A methionine sits midway along a helix near the end of the target, a bacterial transferase of the hexapeptide repeat family. That helix and the neighboring strands form the site for a 67-residue minibinder.

The target's sequence: MIIPFNGSTPLIADNAFVAPNATIIGKVSIAEDASVWFQCVLRGDVEDIIVRKGANVQDLAMVHADMGFKADIGEYVTVGHHATIHGCTIGSGSLIGINAVVLNGAKIGKNCIIGANALVPEGMEIPDNSLVVGAPAKVKRTLSDEQIAMVRMGTEHYIKNGARFKALFEAD

The starting binder: GIDLNDYDAVLDFYKEALEEKDIDSMGEMHEKGIEYHIVYVDDPKKLEEANKLFAKAIKLFRKLLNQ

The structures and changes in binding described here all come from computation, not experiment. Each round makes swaps in the parent, the best design so far. Residues numbered above 67, such as that methionine, M150, are the target's, and the rest are the binder's unless stated.

Would the binder bind better or worse after I58Y? Worse, by prediction. I58, in helix 3, rests against the target's A149, whereas the tyrosine variant cannot be placed reliably. A large ring may not fit so close to the target helix.

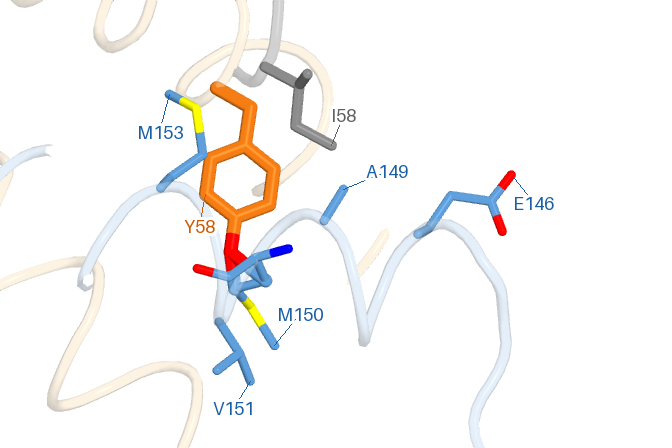
I58Y near target E146, A149, M150, V151 and M153, with the old side chain gray, the new one orange and target residues blue. Here and below, any dashes link polar atoms that lie close in one sampled model; the text goes by what most predictions agree on, which may be fewer bonds.

How does predicted affinity change with E35M/Y40L/E49K? It rises sharply, and this variant becomes the parent. In helix 2, M35 grazes A116 where glutamate had no lasting contact, and position 40 trades a light touch on A116 for one on K140. Position 49, in helix 3, stays off the target. Elsewhere I38 gains M150 and L65 gains H157, though I34 loses V151 and N51 its hydrogen bond to Q147. The binder may sit better overall, but no single swap can be credited.

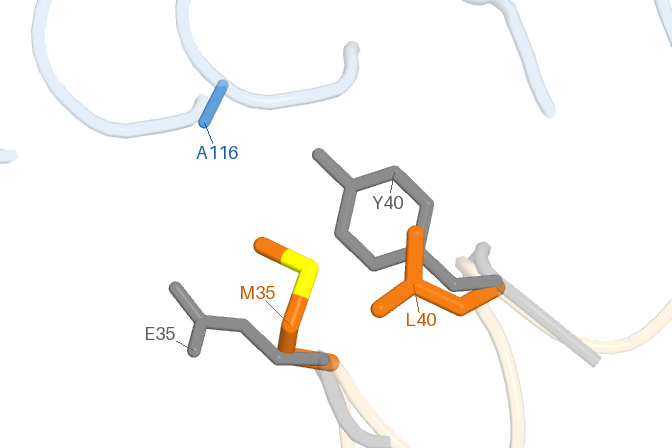
E35M and Y40L with target A116.

Is the F61L variant worse at binding than the parent? Yes, it is predicted to be far worse. F61, in helix 3, lies against M153 and H157, and with leucine no dependable pose emerges. The flat ring probably supplies packing that leucine cannot.

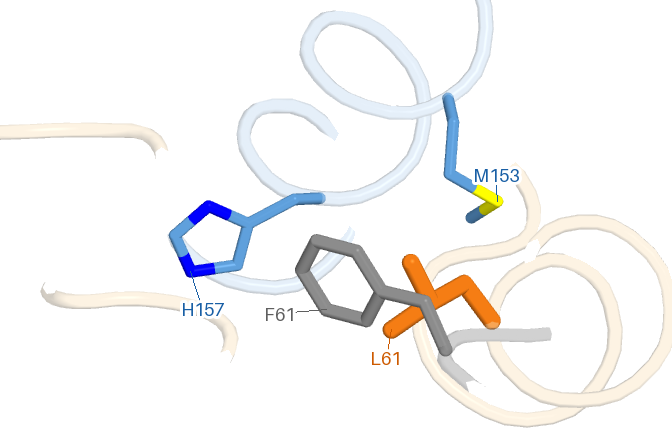
F61L with target M153 and H157, the variant overlaid on the earlier design's pose.

Would L65T strengthen or weaken binding? The model has it weakening greatly. Near the end of helix 3, L65 touches M153, E156, H157 and K160, and makes a backbone hydrogen bond with K160. Threonine only skims K160, seemingly too short to cover this patch, and I34 and I38 both leave M150.

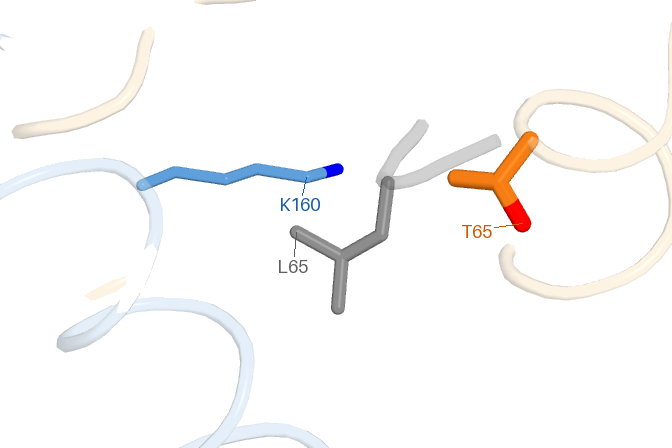
L65T with target K160, the old binder overlaid on the new pose.

What happens to predicted affinity with A57V? It rises, and the swap is kept. A57, in helix 3, has no steady partner, but valine reaches M150, plausibly burying more of that nonpolar side chain. N51 also regains its hydrogen bond to Q147, while R62 loses a salt bridge with E156.

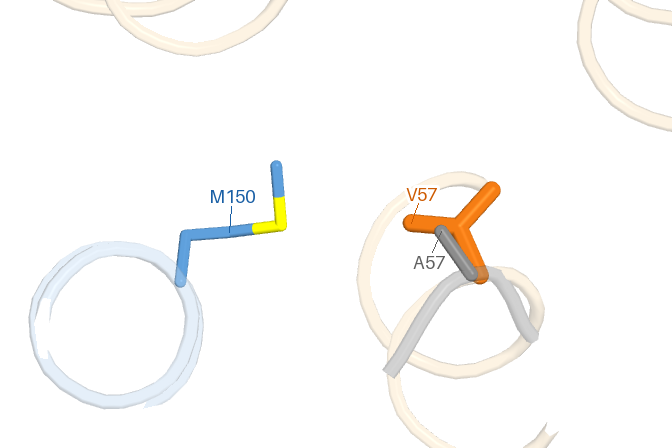
A57V with target M150.

Does the I23M variant bind worse than the parent? Yes, far worse in the prediction. I23, in helix 2, leans on H157, and methionine extends to K160 as well. However, F61 loses H157, and I34 and I38 lose M150. The longer chain may displace more useful contacts than it adds.

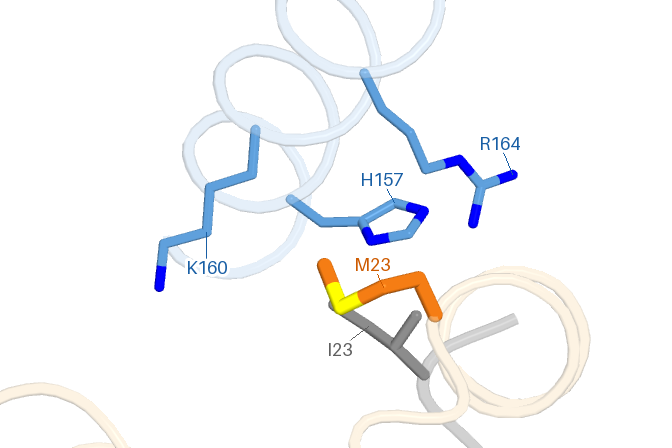
I23M with target H157, K160 and R164.

Would binding be better or worse after E31Q/N51H/L65Y? Much worse, as modelled. Position 31, in helix 2, shifts from brushing Y158 to brushing the target's Q58 and H81. In helix 3, H51 hydrogen-bonds to E146, replacing the asparagine's bonds to S144 and Q147. Y65 hydrogen-bonds to H157 but gives up E156 and the backbone bond with K160. The new bonds apparently do not compensate, though blame cannot be apportioned.

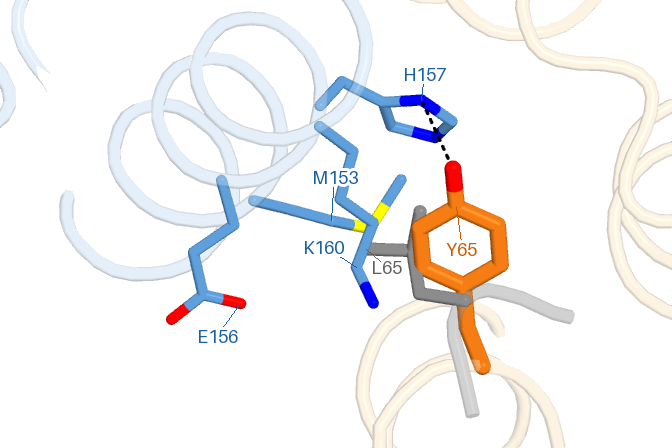
L65Y with target M153, E156, H157 and K160.

How does predicted affinity respond to V41T/F61Y/L65I? It falls steeply. In the loop after helix 2, V41 grazes K140 and R141, and threonine only R141. Y61 keeps M153 but exchanges H157 for E156, to which it hydrogen-bonds, while I65 retains just a faint touch on K160. Looser packing at the end of helix 3 is a possible cause, but the swaps are not separated here.

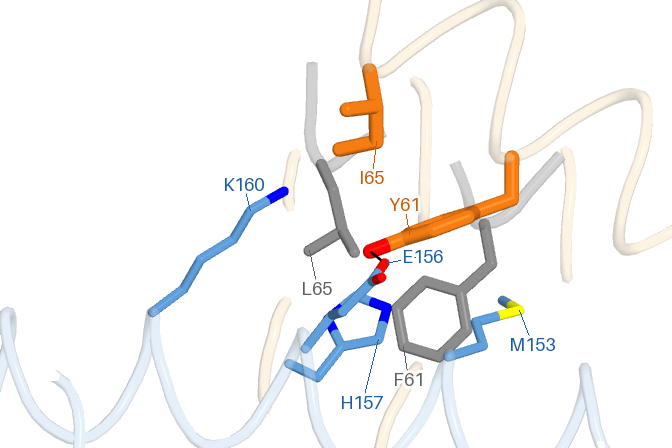
F61Y and L65I with target M153, E156, H157 and K160.

Is the R62Y variant a weaker binder than the parent? Yes, it is expected to be far weaker. R62, in helix 3, lies along M153, whereas tyrosine merely brushes E156. I38 also loses M150, and L65 its backbone bond with K160. Arginine's flexible chain and positive charge may suit a spot between a methionine and a glutamate better than a stiff ring.

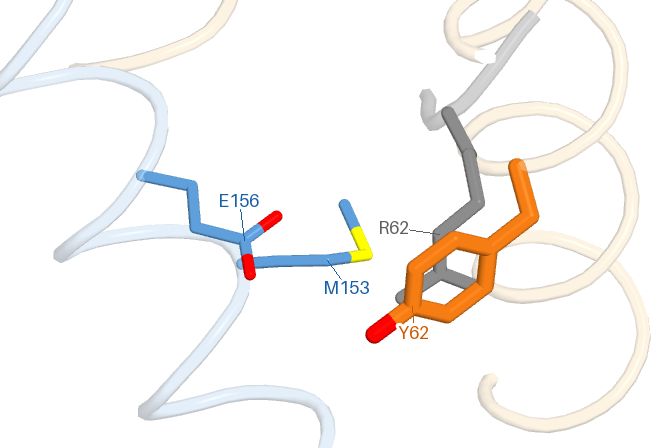
R62Y with target M153 and E156.

Would V39E help or hurt binding? It is predicted to hurt badly. V39, late in helix 2, meets L131 and makes a backbone hydrogen bond with K140. Glutamate abandons both, touching G115 and hydrogen-bonding to the backbone of A116. A charge is probably a poor substitute beside this nonpolar strand residue.

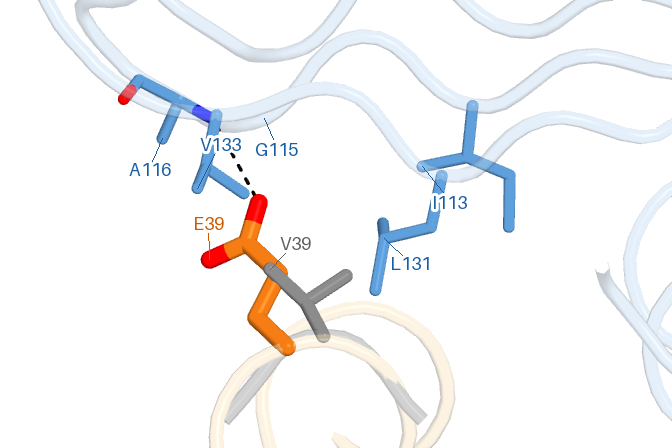
V39E with target I113, G115, A116, L131 and V133.

Where does predicted affinity go with M35H/L47V/F61W? Far down. H35 loses methionine's slight contact with A116, and in helix 3, V47 only skims R141 and Q147 where leucine nestled against R141. W61 keeps both M153 and H157, yet I38 loses M150 and R62 loses M153. The shorter valine or the bulkier tryptophan could be responsible, but neither is tested alone.

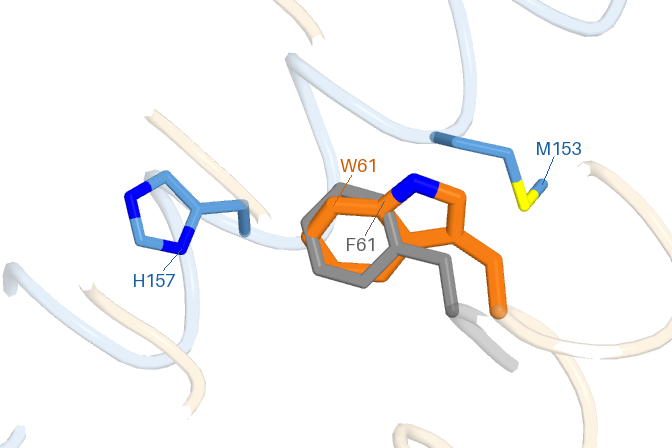
F61W with target M153 and H157.

Does the L65M variant fall short of the parent? Yes, computed binding is far weaker. Methionine keeps K160 but loses E156 and the backbone bond, while I23 leaves H157 and I38 leaves M150. Since methionine is also nonpolar, leucine's particular shape seems to matter, consistent with the threonine, tyrosine and isoleucine variants.

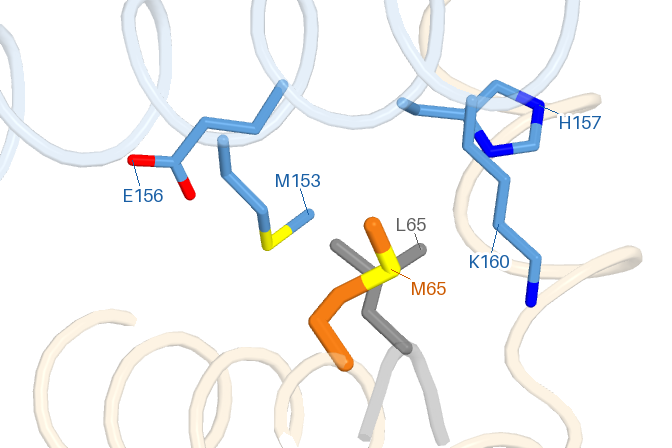
L65M with target M153, E156, H157 and K160.

Would the binder do better or worse with I34L/N51H/F54Q? Far worse, the prediction says. In the parent, I34 of helix 2 contacts M150 and V151, N51 bonds to S144 and Q147, and F54 of helix 3 spans E146, Q147 and M150. The variant has no trustworthy pose, so its contacts cannot be compared. Losing the ring beside M150 is one plausible, unisolated cause.

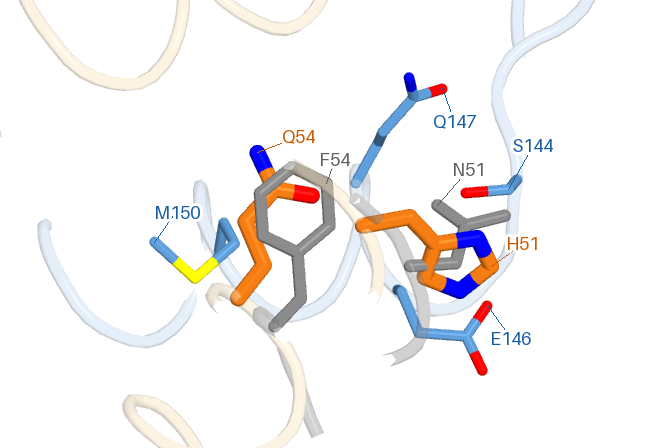
N51H and F54Q with target S144, E146, Q147 and M150.

What does F61L do to predicted affinity now that the parent carries V57? It again lowers it greatly. This time a pose is available: leucine keeps M153 but misses H157, while I38 loses M150 and I58 loses M153. Phenylalanine appears to bridge M153 and H157 without disturbing its neighbors, which the tyrosine and tryptophan variants also fail to do.

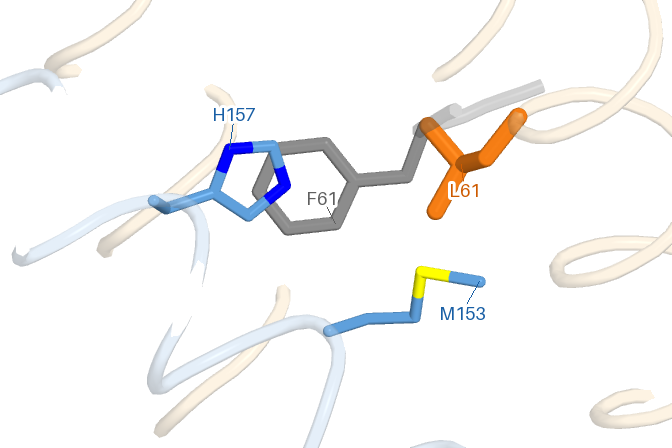
F61L with target M153 and H157.

Is the G33L variant worse at binding than the parent? No, it is predicted to be better, and it becomes the parent. G33, in helix 2, makes no steady contact, whereas leucine reaches M150. As with V57, added nonpolar cover is a likely explanation, and replacing glycine may also steady the helix.

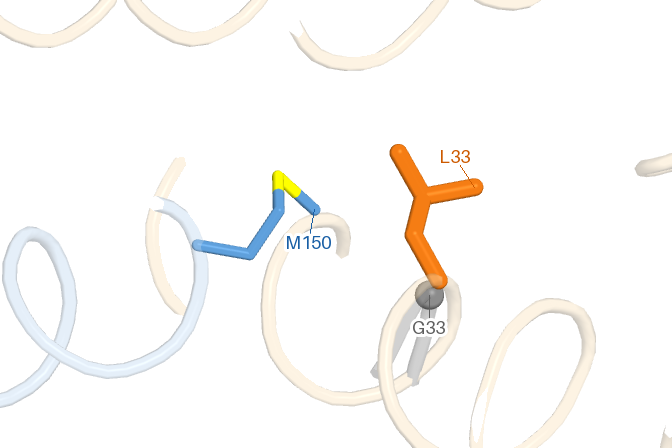
G33L with target M150.

Would binding be stronger or weaker after D42N? Neither, it is expected to be similar, so the parent stays. D42, in the loop, forms a salt bridge with K140, and asparagine replaces it with a hydrogen bond. A neutral polar partner seems to serve about as well.

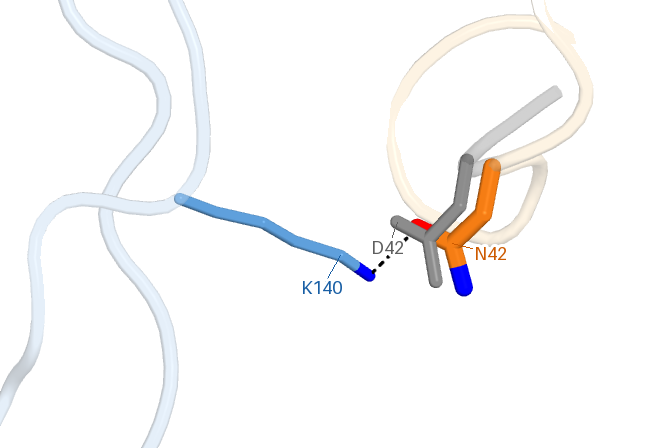
D42N with target K140.

How does predicted affinity change with L47M/F54Y/N66I? It holds about steady, and the swaps are not kept. M47 still lies against R141, Y54 retains E146, Q147 and M150, and position 66, at the tip of helix 3, remains off the target. Preserving a long chain at 47 and a ring at 54 probably preserves the fit.

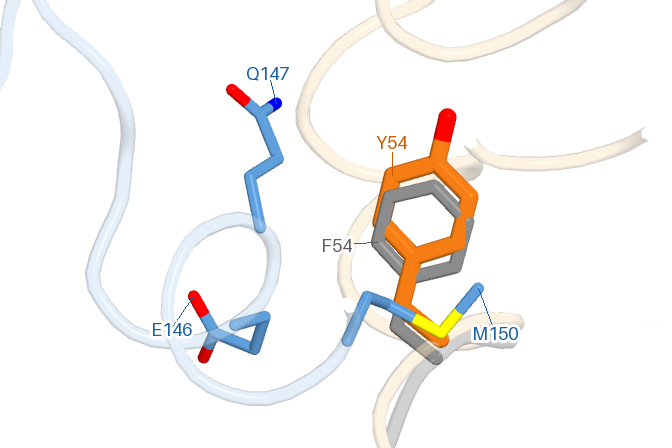
F54Y with target E146, Q147 and M150.

The best design carries G33L/E35M/Y40L/E49K/A57V. It is predicted to bind far better than the start, with a confidently modelled interface.

Its sequence: GIDLNDYDAVLDFYKEALEEKDIDSMGEMHEKLIMYHIVLVDDPKKLEKANKLFAKVIKLFRKLLNQ

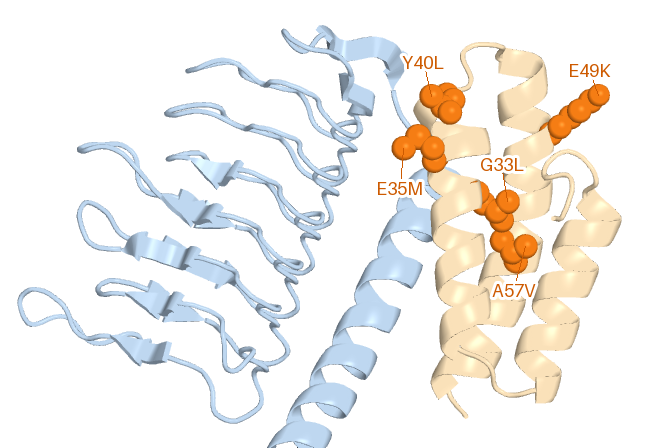
The final complex, with the target pale blue, the binder pale orange and side chains that differ from the start as orange spheres.

The predictions favor a binder that surrounds the target's M150 with largely nonpolar side chains. H30, L33, I34, I38, F54, V57 and I58 all touch it, and the two single swaps that improve predicted binding both add contact there. Many poor variants lose the contact between I38 and M150, even when the swap is distant.

Around M153, H157 and K160, the predictions favor specific shapes: isoleucine at 23, phenylalanine at 61, arginine at 62 and leucine at 65. At the other end, they favor nonpolar V39 against L131, a long chain at 47 against R141, and aspartate or asparagine at 42 for K140. N51 bonds to S144 and Q147, and D24 pairs with R164, though neither is probed alone. Tyrosine at 54 appears tolerated. The changes to avoid, on these predictions, are tyrosine at 58 or 62, glutamate at 39, and even conservative-looking replacements at 23, 61 and 65.